The starting design was an antibody Fv whose heavy chain (HC) and light chain (LC) wrapped around the C-terminal end of a DUF4325 domain-containing protein from Methanosphaera sp. rholeuAM74. The structures here were computed, and every effect on binding comes from a calculated interface score rather than an experiment.

Target: MTIELKIVNYLDEYLISDKMAIALFNQIKNISDEKIIFDFTDVKHITPDFATQYVFIRENMAKNIEEINLTEEQKAIFMIAKIEL

Starting design: VH: QVQLVQSGAEVKKPGASVKVSCKASGYIYGGPRFNWVRQAPGQGLEWMGWINPYYGITNYAQKVQGRVTMTADTSTSTAYMDLRSLRSDDTAVYYCARKVFYTIGSGVYFRIVWGQGTTVTVSS VL: DIVMTQTPLSLSVTPGQPASISCKSSQSLVDSRGDTPLYWYLQKPGQPPQLLIYEASLRLSGVPDRFSGSGSGTDFTLKISRVEAEDVGIYYCMQSVQDPRTFGQGTKVEIK

Computed backbone of the complex, before any changes:
């Protein structure tokens, strides 16, 4: 089963801290769906601290997490956040 | 500008231990893992493992599993690699490395920052 | 472990001429999200490695456009369109699809 969740409904238009990434995943940890799609519509800014923590949590979860409606800048920051070494 | 500054060269006998330090100067943004890579004389690069200093989680290459301990002190921004039961084939330059974000205007970019290297010589 | 095989192991190039380095992996480098974490490093004499290319084909900021990466799956290529004196060193491909992260053996590029 798949659920789509709009990020700004759970957080804010400005995703600035590692704590915000932790709060996002805490809010969704009890969702029974195996696939979660995060919709980044109306997100205006993502910082490296948020992106790094987000990717760390996502990679350590059993659930399938996908992102949609990222800007090209936002795609780039998440790509860079995955890079280790 | 972030720099990784490593401890000085070491000469050890087989069976001894060595502890190499890697201190980050400047603010480190993103890439929480410190990686350790070594290079034997005239040889290629060999990944040894990483530590996530935030959670204390480590992952070691199987070749050094059981002989290596990687630690970090977040209060001093310093990572450590402790290699025990040294053998002559542990002779190498040991590097630490990590990702660092930076910005130019509205663009977000990164570098992989490497320490200067620490030469460890193991000889009888 | 993913074995990374580079060819050739050594290149001697006339300045201004092209160079091409092959990197082949023992298994696909496409990760679970569809990305290809394949990297090209240059290690100049007496220096730590420096990153040139990430995600198989993306140039790191500040890397000259004479460097290009290509390939997919298991077969990858680094090209230098016109070799300059400052390009001398050992080139390594590296994968981070899975741990242990592994490097190719290196390709030494020198000027003749």
């Amino acid at each position: 089963m798949t659920i789509e969740l709009k990020i700004v409904n759970y957080l804010d238009e400005y995703l600035i801290s590692d704590k915000m990434a932790i709060a996002l995943f805490n809010q969704i940890k009890n969702i029974s769906d195996e696939k979660i799609i995060f919709d980044f519509t109306d997100v205006k800014h993502i910082t490296p601290d948020f992106a790094t923590q987000y990717v760390f949590i996502r990679e350590n979860m059993a659930k399938n997490i996908e992102e949609i409606n990222l800007t090209e800048e936002q795609k780039a920051i998440f790509m860079i956040a995955k890079i280790e070494l | 500008q972030v720099q990784l500054v490593q401890s000085g060269a070491e000469v050890k006998k087989p069976g001894a231990s060595v502890k190499v330090s890697c201190k980050a100067s400047g603010y480190i943004y993103g890439g929480p893992r410190f990686n350790w890579v070594r290079q034997a004389p005239g040889q290629g690069l060999e990944w040894m493992g990483w530590i996530n200093p935030y959670y204390g989680i480590t992952n070691y290459a199987q070749k050094v599993q059981g002989r290596v301990t990687m630690t970090a002190d977040t209060s001093t921004s310093t990572a450590y690699m402790d290699l025990r039961s040294l053998r002559s084939d542990d002779t190498a330059v040991y590097y630490c490395a990590r990702k660092v974000f930076y910005t130019i205007g509205s663009g977000v970019y990164f570098r992989i920052v490497w320490g200067q290297g620490t030469t460890v010589t193991v000889s009888s | 472990d993913i074995v990374m095989t580079q060819t050739p192991l050594s290149l001697s190039v006339t300045p201004g001429q092209p160079a091409s380095i092959s990197c082949k992996s023992s298994q696909s480098l496409v990760d679970s999200r569809g990305d290809t974490p394949l990297y090209w490093y240059l290690q100049k004499p007496g220096q730590p490695p420096q990153l040139l290319i990430y995600e198989a084909s993306l140039r790191l900021s500040g890397v000259p456009d004479r460097f290009s990466g290509s390939g997919s799956g298991t077969d990858f290529t680094l090209k230098i369109s016109r070799v300059e004196a400052e390009d001398v060193g050992i080139y390594y491909c590296m994968q981070s699809v899975q741990d242990p992260r592994t490097f190719g053996q290196g390709t030494k590029v020198e000027i003749k």

Numbering runs sequentially along each chain, and residues without an HC or LC label are the target's. HC CDR3 lay against the helix bearing Ile77, Ile80 and Ala81, while HC CDR1 and CDR2 met Asp18 and the helix from Pro48 to Phe56. LC CDR1 formed salt bridges with Lys82 and Glu67. The target's tail, Ile83, Glu84 and Leu85, sat between the two chains.

The first mutant paired HC Pro32 to Tyr with LC Arg101 to His, and computed binding hardly moved. HC Tyr32 rested on Thr52, as the proline had. LC His101 kept the contact with Glu84 and added hydrogen bonds to it and to the Leu85 backbone, but LC Tyr41 lost its own bond to that backbone. Gains and losses may have cancelled, and the starting design remained the current lead.

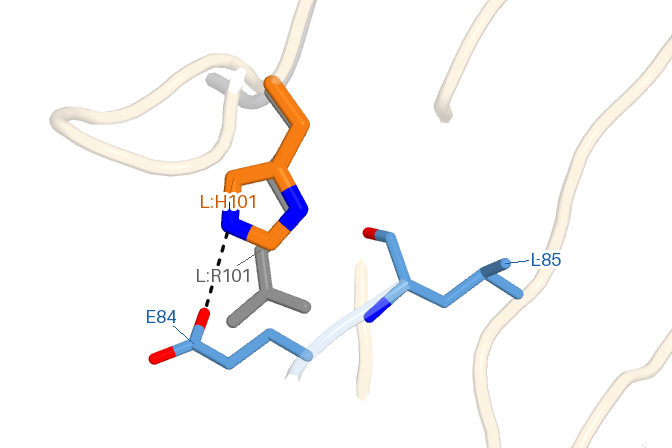
LC Arg101 to His beside Glu84 and Leu85, with the old side chain gray, the new one orange and target residues blue. Throughout, dashed lines are the polar contacts of just the one model drawn; a bond that most other predictions lack is treated as absent in the text.

Changing LC Tyr54 to Lys made the antibody far less likely to bind, by the model. This framework tyrosine had leaned on Ile83, and with lysine there the complex could not be placed reliably. A flexible, charged chain was probably a poor substitute for a ring against isoleucine.

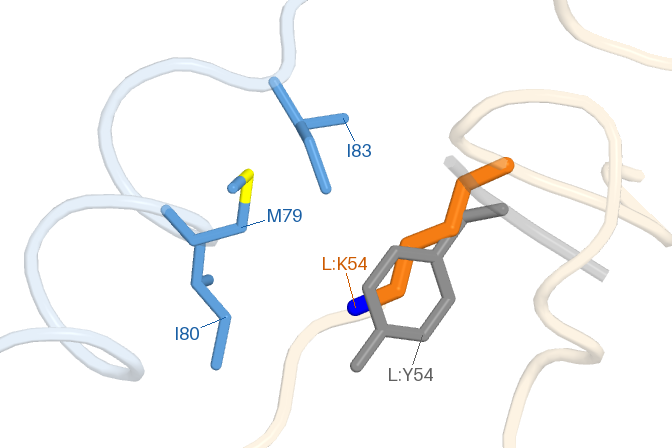
LC Tyr54 to Lys near Met79, Ile80 and Ile83.

With LC Tyr54 to Glu, computed binding fell steeply, again without a trustworthy pose. Since both charges fared badly, the likely problem was losing the ring or putting any charge beside greasy Ile83.

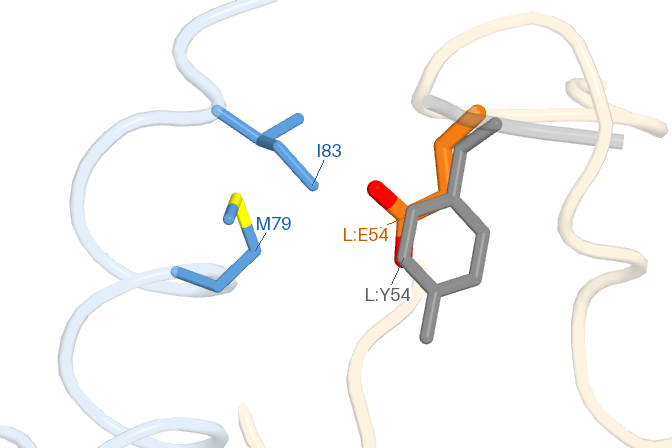
LC Tyr54 to Glu near Met79 and Ile83.

HC Tyr29 to His, together with HC Phe110 to Tyr, was far inferior by the score. HC Tyr29 had covered Pro48 and Asp49, and HC Phe110 had nestled against Ile80 and Ile83. A smaller, more polar ring or a hydroxyl among isoleucines could each be costly, but no dependable structure emerged to distinguish them.

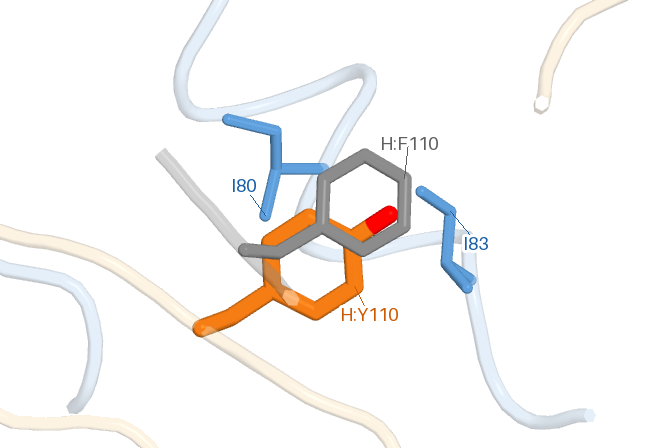
HC Phe110 to Tyr beside Ile80 and Ile83.

Combining HC Phe101 to Lys and HC Val108 to Trp was expected to hurt badly. HC Phe101 had occupied a nonpolar patch made of Pro48, Ile80 and Ala81, while HC Val108 touched Ile77. The mutant's pose was uncertain. Charge in that patch was a plausible cause, though this pair alone could not assign blame.

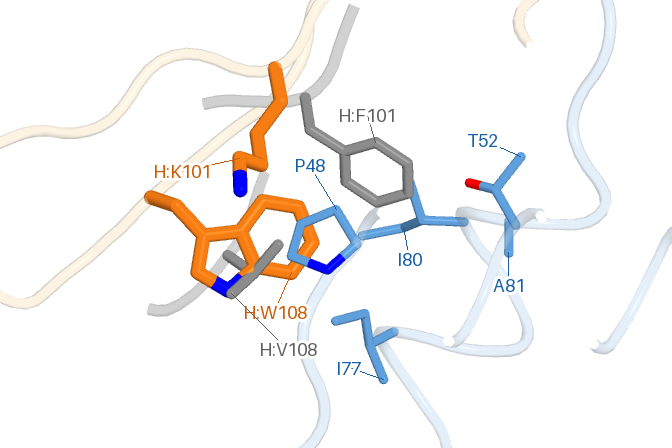
HC Phe101 to Lys and HC Val108 to Trp, overlaid on the earlier pose near Pro48, Ile77, Ile80 and Ala81.

HC Asn35 to Ile lowered computed binding. Both side chains met Leu85, but the hydrogen bonds to its backbone shifted from LC Tyr41 to HC Trp47 and LC Arg101. The branched side chain may have nudged the tail, although these contacts did not clearly account for the drop.

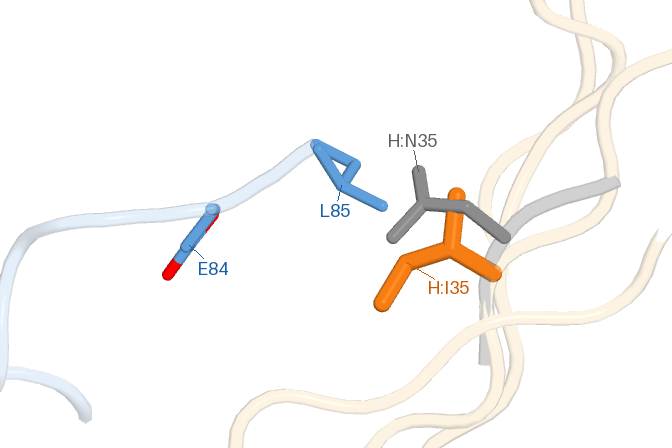
HC Asn35 to Ile near Glu84 and Leu85.

A mutant carrying HC Gly30 to Ser and HC Lys99 to Trp was much less likely to bind, by the model, and had no reliable pose. HC Gly30 had only grazed Asp49, whereas HC Lys99 had hydrogen-bonded to the backbone of Ile80, Ala81 and Ile83. An amine suits the exposed carbonyls at a helix end, and tryptophan could hardly copy that arrangement. The serine may also have contributed.

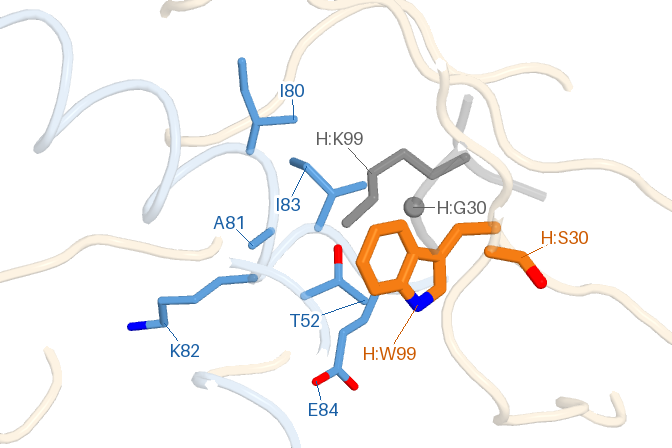
HC Lys99 to Trp and HC Gly30 to Ser, with Thr52 and Ile80 through Glu84.

HC Pro32 to Arg raised computed binding. The arginine preserved the packing on Thr52 and added a hydrogen bond to Gln53. Its long stem and polar tip apparently reached a partner that neither proline nor the earlier tyrosine had engaged. This mutant became the current lead.

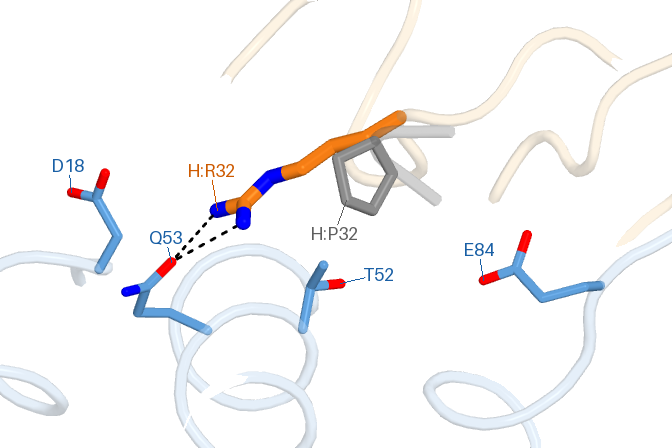
HC Pro32 to Arg among Asp18, Thr52, Gln53 and Glu84.

Next door, HC Arg33 to Tyr left the score about level. The tyrosine still lay against Glu84 and bonded to it through its own backbone, and HC Lys99 picked up a salt bridge there. However, HC Tyr54 lost its hydrogen bond to Asp18. It looked like an even trade, and the substitution was not kept.

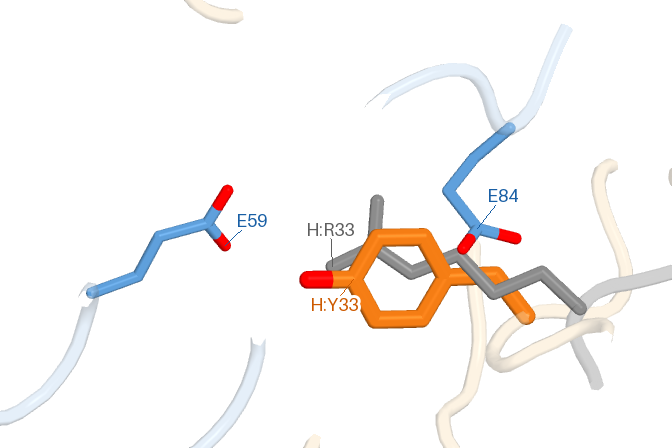
HC Arg33 to Tyr with Glu59 and Glu84.

HC Asn35 to Ile, now made in the current lead, had little effect on computed binding. The isoleucine again touched Leu85, and HC Trp47 again bonded to its backbone. This time LC Tyr41 held on, while LC Met94 lost contact with Leu85. The extra hydrophobicity brought no predicted benefit in either background, so HC Asn35 stayed.

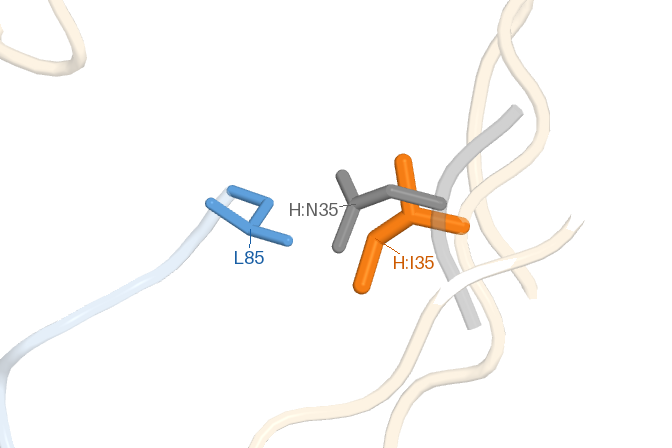
HC Asn35 to Ile beside Leu85.

LC Ser96 to Met, in CDR3, was inferior by the score. The serine had no consistent target contact, whereas methionine reached Ile83 and Glu84. Elsewhere, the HC Gly30 backbone bonded to Asp49 and Thr52, and HC Arg32 formed a salt bridge with Asp18. These gains left the decline unexplained, a reminder that more contacts need not mean a better interface.

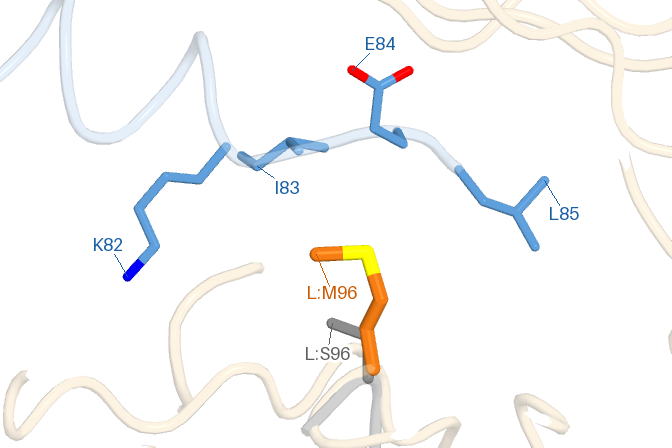
LC Ser96 to Met alongside Lys82, Ile83, Glu84 and Leu85.

Computed binding stayed much the same with HC Ile57 to Met. Either side chain rested on Phe56, suggesting that this CDR2 position accepted both branched and flexible nonpolar shapes. The current lead was unchanged.

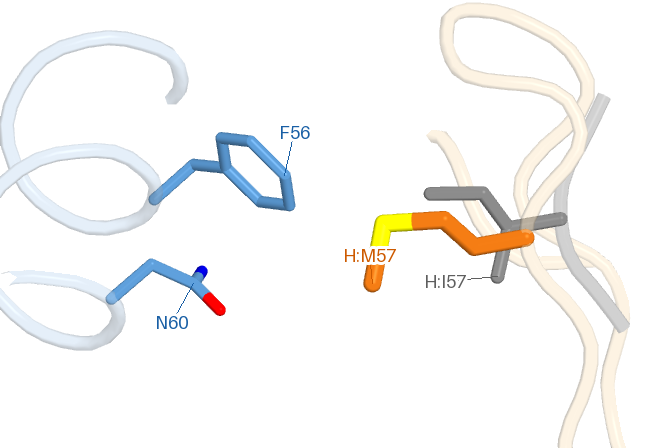
HC Ile57 to Met near Phe56 and Asn60.

HC Asn52 to Asp plus HC Val108 to Trp made the antibody more likely to bind, by the model. HC Asp52 only brushed Phe56, where the asparagine had made no lasting contact. HC Trp108 spanned Pro48 as well as Ile77, and the HC Gly30 backbone bonded to Asp49 and Thr52. Wider nonpolar coverage was an appealing explanation, but neither substitution was tested alone. Tryptophan evidently could fit here, pointing to HC Lys101 as the likelier problem in the earlier pair. Both substitutions joined the current lead.

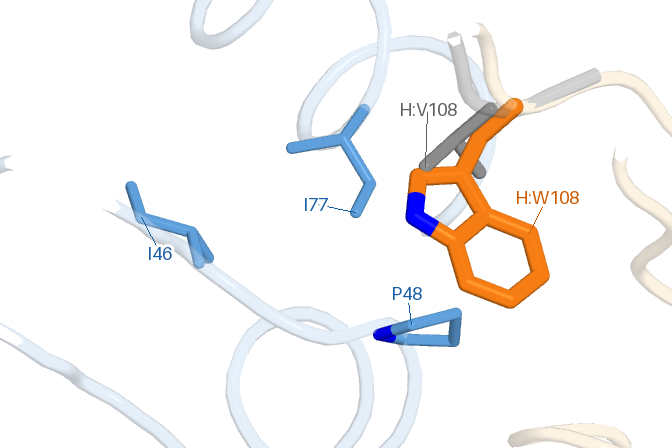
HC Val108 to Trp near Ile46, Pro48 and Ile77.

The pairing of HC Tyr55 to Asn with HC Ile112 to Leu was expected to hurt. HC Tyr55 had bonded to Gln53 and lain against Phe56, but the short asparagine lost the bond and scarcely reached the ring. HC Leu112 likewise drew back from Leu85. LC Tyr39 gained a bond to the Glu84 backbone, while LC Tyr41 let go of Leu85 and LC Glu55 of Met79. Looser packing at either site could have been responsible.

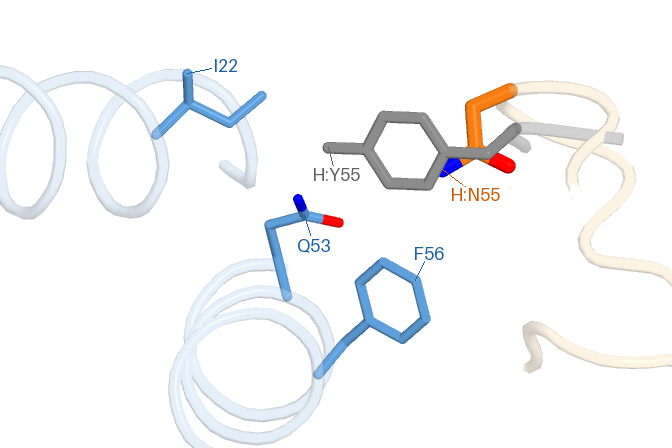
HC Tyr55 to Asn near Ile22, Gln53 and Phe56.

LC Val97 to Leu with LC Arg101 to Leu proved superior by the score. LC position 97 had no regular target contact before or after. LC Arg101, which by now formed a salt bridge with Glu84, gave way to a leucine against Leu85. Enclosing that nonpolar side chain may have been worth more than the charge pair, though an indirect effect of LC Leu97 could not be excluded. Both were carried into the current lead.

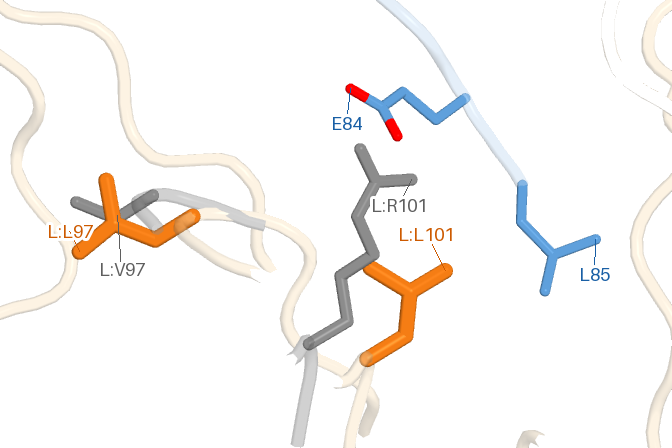
LC Arg101 to Leu and LC Val97 to Leu, with Glu84 and Leu85.

HC Ser106 to Gly and HC Tyr109 to Ser together made no real difference to computed binding. The glycine gave up a hydrogen bond to Glu73, and HC position 109 only skimmed Ile80 with either residue. Both side chains seemed to contribute little, and neither substitution was adopted.

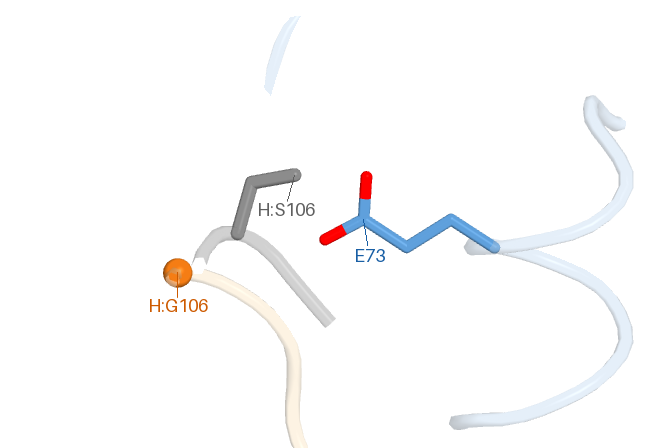
HC Ser106 to Gly beside Glu73.

The best design therefore carried HC Pro32 to Arg, HC Asn52 to Asp, HC Val108 to Trp, LC Val97 to Leu and LC Arg101 to Leu. It was far superior to the start by the score, with a confidently predicted interface.

Final design: VH: QVQLVQSGAEVKKPGASVKVSCKASGYIYGGRRFNWVRQAPGQGLEWMGWIDPYYGITNYAQKVQGRVTMTADTSTSTAYMDLRSLRSDDTAVYYCARKVFYTIGSGWYFRIVWGQGTTVTVSS VL: DIVMTQTPLSLSVTPGQPASISCKSSQSLVDSRGDTPLYWYLQKPGQPPQLLIYEASLRLSGVPDRFSGSGSGTDFTLKISRVEAEDVGIYYCMQSLQDPLTFGQGTKVEIK

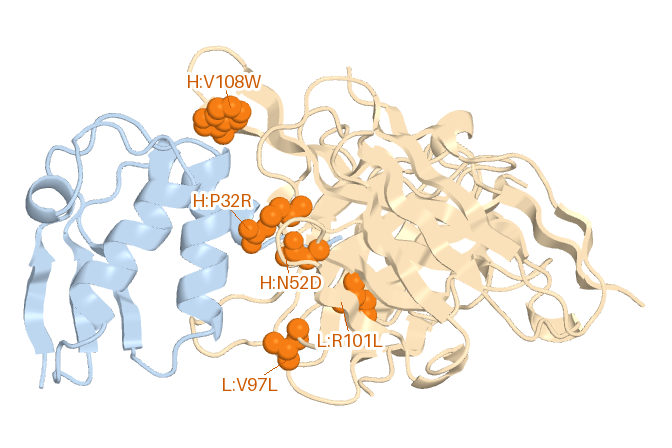
The final complex, with the target pale blue, the antibody pale orange and side chains that differ from the start as orange spheres.

Against this target, the predictions favored nonpolar cover for Pro48, Ile77, Ile80 and Ile83, supplied by aromatic rings at LC Tyr54 and HC Phe101, Trp108 and Phe110. They also favored hydrophobic neighbors for Leu85, such as LC Leu101 and HC Ile112. The preferred polar contacts came from HC Lys99 at the helix end, and from HC Arg32 and Tyr55, both long enough to bond to Gln53 while packing on Phe56. Salt bridges from LC Asp31 and Asp35 to Lys82 persisted but were never tested.

The clearest thing to avoid was charge in place of LC Tyr54. The model also disfavored methionine at LC position 96 and found no advantage in isoleucine at HC position 35. Evidence from paired substitutions, which was less certain, argued against lysine at HC position 101, a bulky ring replacing HC Lys99, more polar rings at HC positions 29 and 110, and a short side chain at HC position 55.